User: The target is an MSCRAMM family protein from Latilactobacillus curvatus.

Target sequence: MAPGTLVIHNVDQRKQTPLVGATFRLETAAGKVVRQQIVIGAAGQVVVDNLKAGDYQLIQTTAATAYRVTPTPIAVKIQGNHEITPITVGNFQTAGSVIVNQVDGNTNKPLVGAKYQVQSPTGKVLVDNLKSDERGHVIIRQLPPATYRLVEVSAPIGYDTIKTPIIFIITENGVTKVIQ

Starting minibinder: MFKIRIEKEDGEYVLVVRYRDRSGRLLEVILRPGEPNDKEALEKTKAEMERLIEELEEEEEEEE

Predicted starting complex, target first:
Amino acid sequence: MAPGTLVIHNVDQRKQTPLVGATFRLETAAGKVVRQQIVIGAAGQVVVDNLKAGDYQLIQTTAATAYRVTPTPIAVKIQGNHEITPITVGNFQTAGSVIVNQVDGNTNKPLVGAKYQVQSPTGKVLVDNLKSDERGHVIIRQLPPATYRLVEVSAPIGYDTIKTPIIFIITENGVTKVIQ
Amino acid sequence: MFKIRIEKEDGEYVLVVRYRDRSGRLLEVILRPGEPNDKEALEKTKAEMERLIEELEEEEEEEE
Repeated sequence: MAPGTLVIHNVDQRKQTPLVGATFRLETAAGKVVRQQIVIGAAGQVVVDNLKAGDYQLIQTTAATAYRVTPTPIAVKIQGNHEITPITVGNFQTAGSVIVNQVDGNTNKPLVGAKYQVQSPTGKVLVDNLKSDERGHVIIRQLPPATYRLVEVSAPIGYDTIKTPIIFIITENGVTKVIQ
Repeated sequence: MFKIRIEKEDGEYVLVVRYRDRSGRLLEVILRPGEPNDKEALEKTKAEMERLIEELEEEEEEEE
């Protein structure tokens, strides 16, 4: 039986626009590696030819810059006989950023010296020692998608510490997570 | 009290939590979901944050 061809497209999950540079591995359904280091090219796709007919699984090993790897192997069936099997792998963008700004409400002067933590919903400290800068800013980058608590550990001089955590959510770029 | 809004900054939609405390300070927490963003998805996130904050405030009142 003549071999078949797999064409892998990699896209932003939400926009469906092409992504470049992700890598994949192709295994038989039983887990034997058939191809590795399959790299998505400049057009957001890659051709994998000379595949025997059969059942495979496609595993993403890396993602394009600023995107998360899709963790679940993707089943692929190759028909052979020179047929082309297209498959599209969508990825979500990685973490967003958080900026905390503080000013005196009457003068608009920036307030420096406040300290914050980012915690899990159960109170585990995930990021510590976040201090407001000379512009009254705290910048927190590279937070994975999750629900977080912003906790003020100490207030700027002359102000009371905020007792109530601020709950915030980093999503996977416009996908609302179903709570299970 | 906390107020949550969706605003457009530098061509991106952001979610802004604002808090004015009794000490007279204004605290803003600005969430930038990376590029690109989707206003509709941020509306869903805003609604969930409002629900969770409301639940936390109710729990604090019960503990007093």

Reply: All structures and binding outcomes here are computed predictions, with no assay behind them.

User: What does L27Q/L56Y do to the starting binder?

Reply: Computed binding is about the same. On the binder's third strand, L27 lies against target V100, Q102 and Y116. Q27 instead hydrogen-bonds to target Q102 and the D160 backbone, and meets L111, Y159 and I162. In the binder's helix, L56 rests on target T164, P165 and I167, whereas Y56 only grazes K163 and T164. The binder also adopts a different pose, so these changes reflect more than local side-chain swaps. The starting binder remains the template.

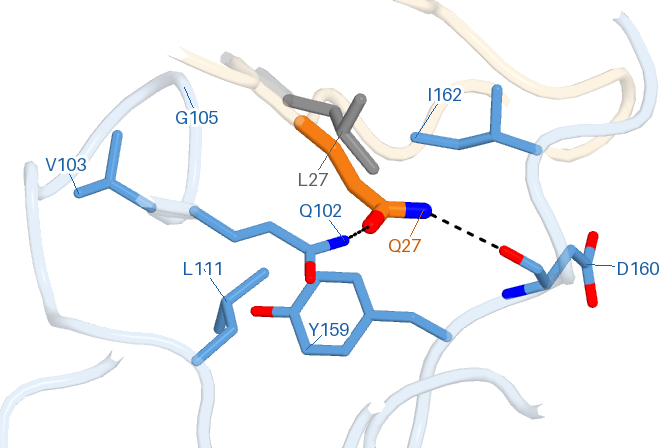
L27Q near target Q102, Y159 and D160, with the old binder overlaid on the new pose, the old side chain gray, the new one orange and target residues blue. The close-ups each come from a single predicted structure, whose polar contacts are dashed; some don't hold up in repeat predictions, and the text doesn't count them.

User: What about P33Q/G34P?

Reply: Computed binding goes up sharply. In the loop after the binder's third strand, P33 has no lasting target contact and G34 only brushes target Q93. Q33 hydrogen-bonds to the target backbone at I169 and T171, bonds to the T171 side chain and touches I170. P34 settles against target A95, G96, I170 and T171. Glutamine offers hydrogen-bond donors that proline lacks, while the new proline may stiffen the loop and add nonpolar packing. Neither edit can be credited separately. This variant becomes the template.

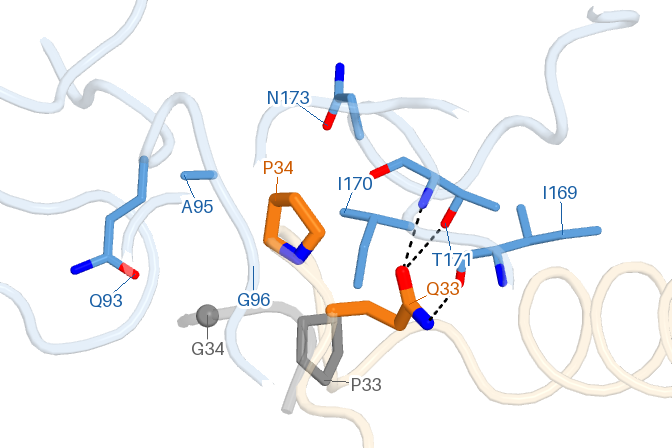
P33Q/G34P beside target A95, G96, I169, I170 and T171.

User: How does Q33R/E48G fare?

Reply: It ranks far lower, and the binder can no longer be placed reliably on the target. The edits remove the glutamine that bonds to target I169 and T171, along with a helix side chain that leans on target I169. Arginine may fit the glutamine's site poorly, and glycine may weaken the helix, but their effects cannot be separated. The template keeps Q33 and E48.

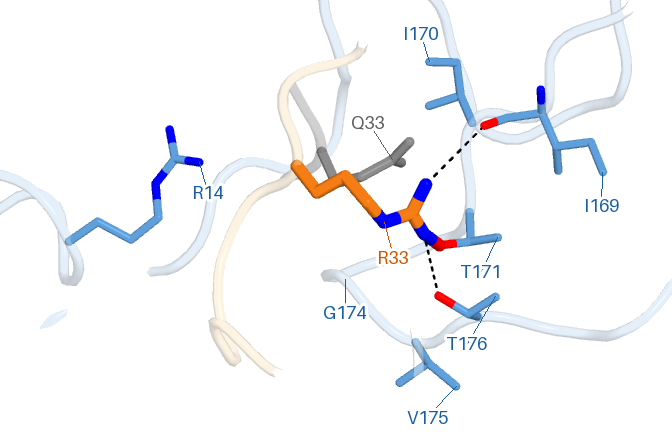
Q33R with target I169, I170 and T171.

User: And K44T, in the helix?

Reply: The ranking holds about level. Binder K44 only skims target T176, and T44 makes no persistent contact, so there is probably little to lose here. Elsewhere, binder F2 picks up target T164 while binder E35 lets go of target N173. The edit is not kept.

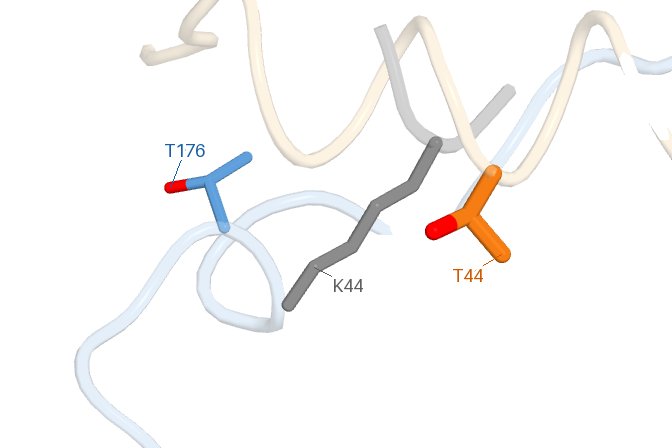
K44T near target T176.

User: What happens with E35N/P36G?

Reply: Predicted affinity hardly moves. In the binder's loop, E35 rests against target N173 and G174, while N35 makes only glancing contact with T171 and G174. Neither proline nor glycine at binder position 36 engages the target consistently. This part of the loop seems to contribute little, and the template stands.

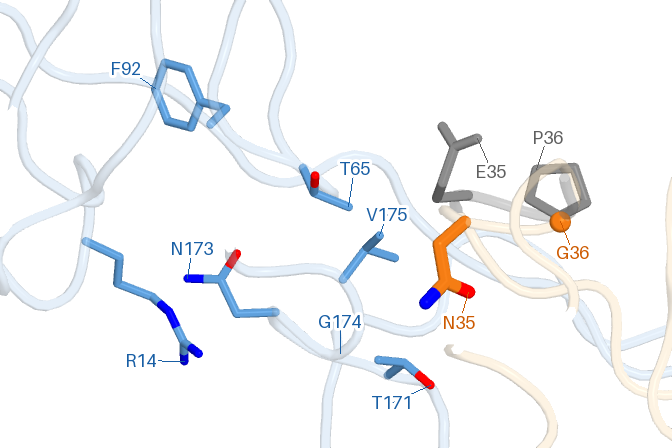
E35N/P36G near target T171, N173 and G174.

User: What is the effect of M49V?

Reply: It is expected to reduce affinity greatly. From the binder's helix, M49 reaches target F168 and I169; with valine, no dependable bound arrangement emerges. Methionine's long, flexible side chain can mould itself to such a hydrophobic surface. Valine probably falls short of it, and its branching next to the backbone also suits a helix less well. M49 stays.

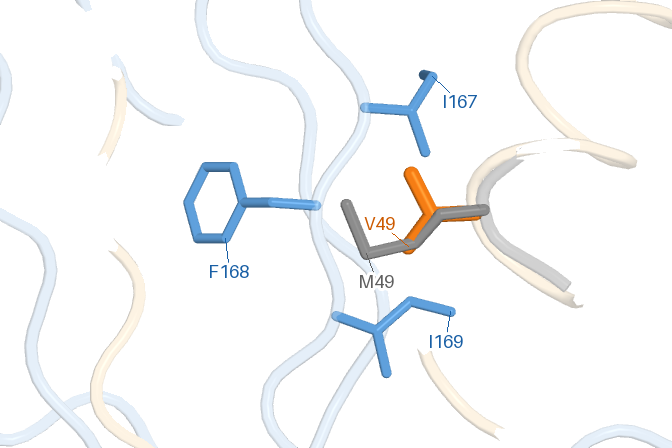
M49V beside target I167, F168 and I169.

User: How about L26G/L27T, on the third strand?

Reply: Computed binding is essentially unchanged. Binder G26 gives up leucine's packing against target V103 and G105 but preserves the backbone hydrogen bond to V103. Binder T27 still touches target Q102, as leucine does, and adds a hydrogen bond to it. Other contacts shift too, including the loss of binder Q33's bond to the target T171 side chain. Backbone pairing may matter more here than the two leucines. Neither edit is carried forward.

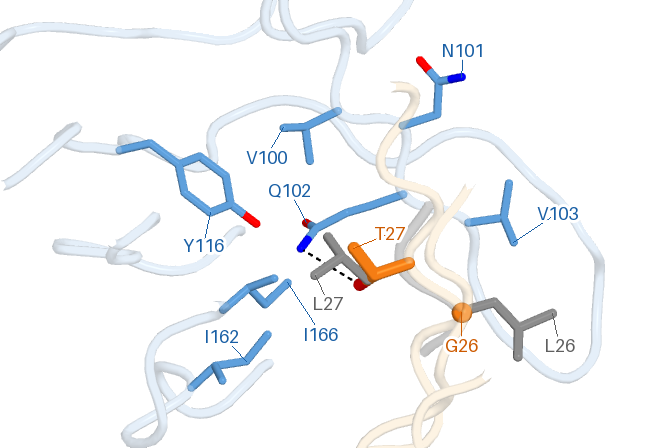
L26G/L27T alongside target N101, Q102 and V103.

User: What does L31V do, further along that strand?

Reply: This variant ranks higher. Binder V31 contacts the same hydrophobic pair as leucine, target V98 and F168, so its own contacts do not explain the gain. Valine favors strand geometry, and its smaller size may let the binder sit more snugly. Consistent with a subtle adjustment, binder V29 now reaches target I166, F2 meets target T164, and S23 hydrogen-bonds to target D160. L31V joins the template.

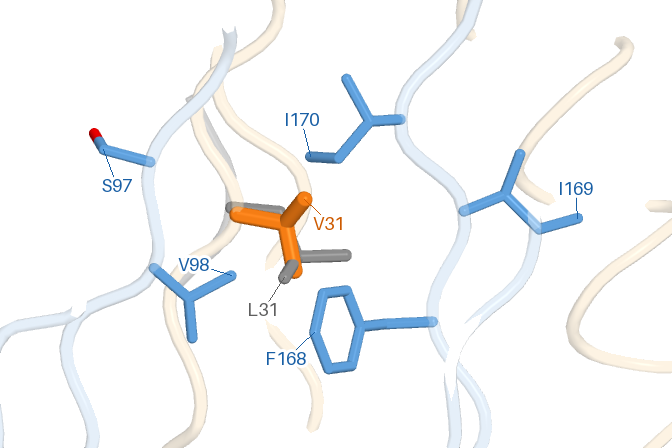
L31V next to target V98 and F168.

User: What comes of E35D?

Reply: There is no appreciable change in rank. Binder E35 touches target N173 and hydrogen-bonds to it through its own backbone, while the shorter D35 has no stable contact. Binder S23 also loses its bonds to target D160. These interactions appear dispensable, and the template retains E35.

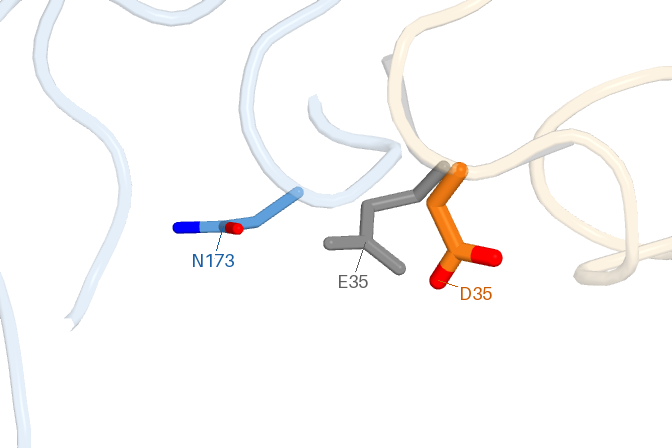
E35D near target N173.

User: And I53N, in the helix?

Reply: That edit is expected to enhance affinity. Binder I53 simply lies against target I167. N53 maintains that contact and adds a hydrogen bond to the I167 backbone. An exposed backbone group on a strand can take a polar partner even amid hydrophobic side chains, which plausibly explains the gain. It comes despite lost contacts between binder F2 and target T164, and between binder S23 and target D160. The template now includes N53.

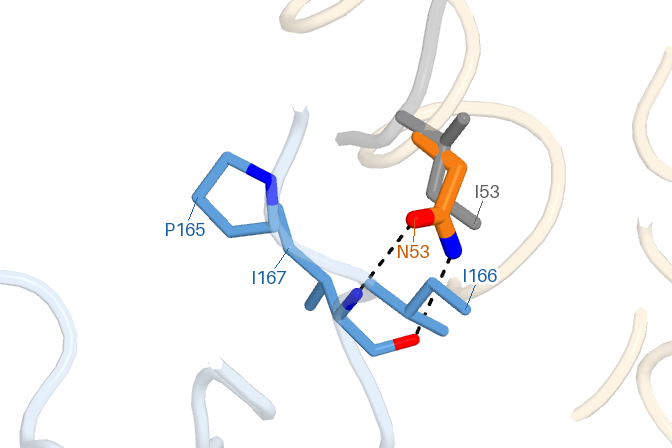
I53N beside target P165, I166 and I167.

User: Does E35D behave differently with N53 in place?

Reply: The ranking again stays about even. This time binder D35 retains glutamate's contact with target N173 and adds a hydrogen bond from its backbone, while binder E60 slips off target T164. Making or losing the N173 contact seems to count for little. The edit is left out.

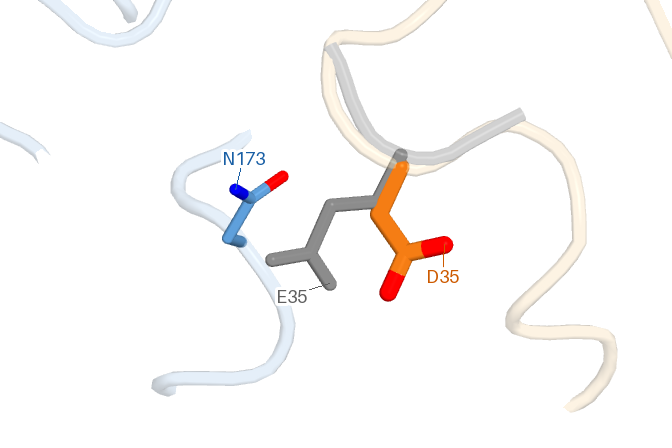
E35D and target N173.

User: What about L27I?

Reply: Computed binding remains comparable. Binder L27 contacts target V100 and Q102, whereas isoleucine, equal in size but branched differently, meets target I162. This looks like an even exchange of packing partners. Elsewhere, binder S23 regains its bond to the target D160 backbone, and binder E60 leaves target T164. The template keeps leucine.

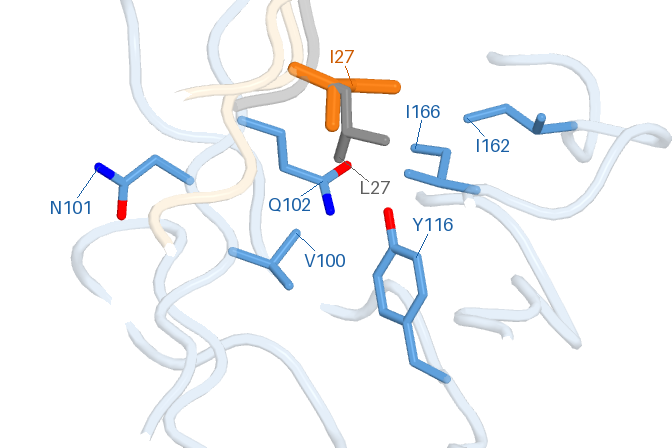
L27I among target V100, Q102 and I162.

User: How does E35D/E63A compare?

Reply: It ranks roughly alongside the template. Binder D35 again holds the contact with target N173 and adds a backbone hydrogen bond. Binder position 63, at the helix's end, has no regular target contact as glutamate or alanine. A hydrogen bond appears between binder E28 and target N101, without evident benefit. Neither edit is adopted.

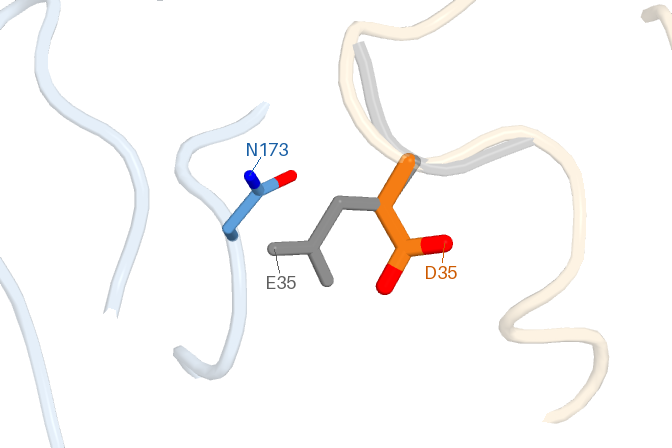
E35D beside target N173.

User: What does L27I/P36G give?

Reply: Predicted affinity is much as before. Binder I27 again trades target V100 and Q102 for I162. G36 brushes target R68, F92 and N173, where proline has no sustained contact. Binder E12 gains a salt bridge to target R14, among other additions, but binder Q33 loses its bond to the target T171 side chain and binder E35 leaves target N173. Gains and losses may cancel, and the template is unchanged.

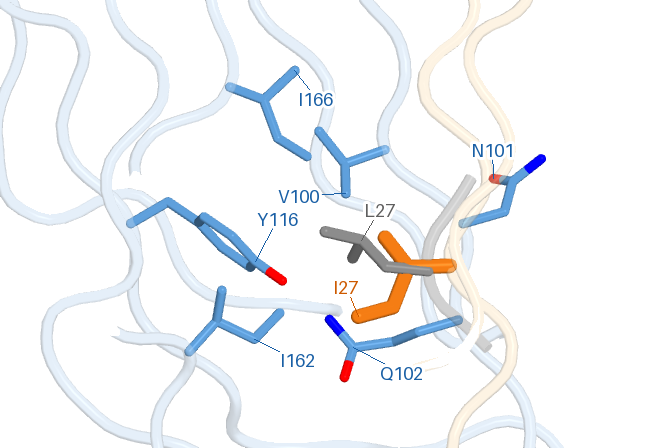
L27I with target V100, Q102 and I162.

User: And P36G alone?

Reply: Its rank is similar to the template's. Binder G36 comes only lightly against target N173, where P36 stays largely clear of the target. Glycine's flexibility may let the loop rearrange: binder N37 bonds to the target T171 backbone and binder A41 meets target N173, while Q33's bond to the T171 side chain and E35's contact with N173 disappear. P36 is retained.

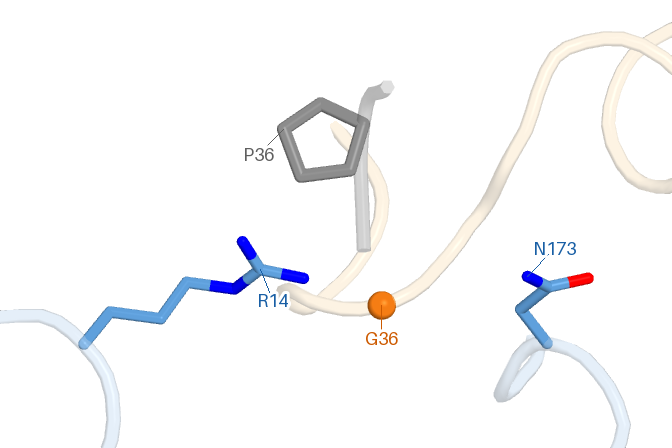
P36G near target R14 and N173, with the old binder overlaid on the new pose.

User: What does N37L do in that loop?

Reply: Computed binding shows no clear shift. Binder N37 has no enduring contact, while L37 rests on target G174, though a glycine offers leucine little surface to bury. Other changes, including a salt bridge from binder E12 to target R14 and the loss of binder E35's contact with target N173, bring no net advantage. The template stays as it is.

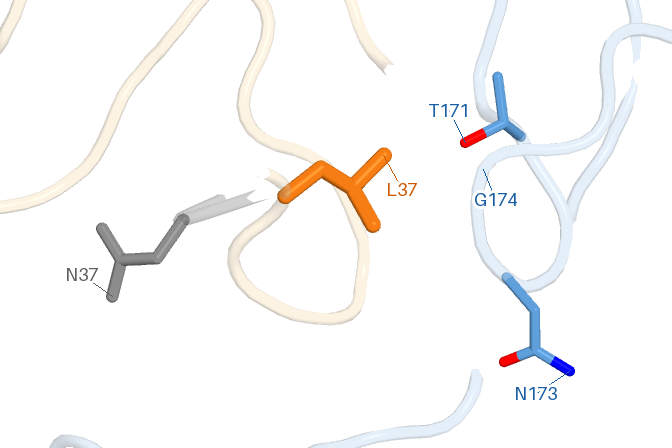
N37L near target T171, N173 and G174.

User: Which design ranks highest overall?

Reply: The template carrying L31V/P33Q/G34P/I53N. It ranks far above the starting binder, and its interface is predicted with confidence.

Final sequence: MFKIRIEKEDGEYVLVVRYRDRSGRLLEVIVRQPEPNDKEALEKTKAEMERLNEELEEEEEEEE

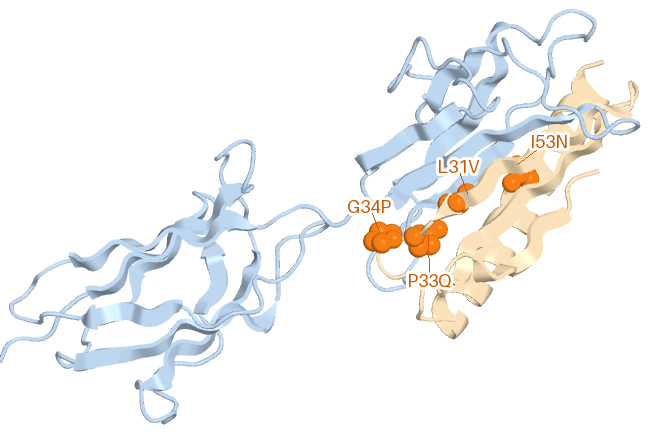
The whole final complex, with the target pale blue, the binder pale orange and side chains that differ from the start as orange spheres.

User: What does this target want from a binder?

Reply: The predictions favor a binder strand, residues 24 to 32, whose backbone pairs with target S97, I99, N101, V103 and G105. On it, compact, hydrophobic V31 suits target V98 and F168. Binder R25 forms a salt bridge with target E152 and hydrogen-bonds to Q102 and the D160 backbone, though no variant tests its importance. Binder positions 26 and 27 tolerate the substitutions tried.

After the strand, the predictions favor glutamine and proline together at binder positions 33 and 34, supplying hydrogen bonds to target I169 and T171 and packing around A95, G96 and I170. From the helix, they favor long, nonpolar M49 against target F168 and I169, and an amide, N53, bonding to the target I167 backbone. Binder L52 and L56 add hydrophobic cover over I167.

The changes to avoid, by these predictions, are valine at binder position 49 and the Q33R/E48G combination. The edits tried at binder positions 35 to 37, 44 and 63 leave computed binding about level, even when they add contacts.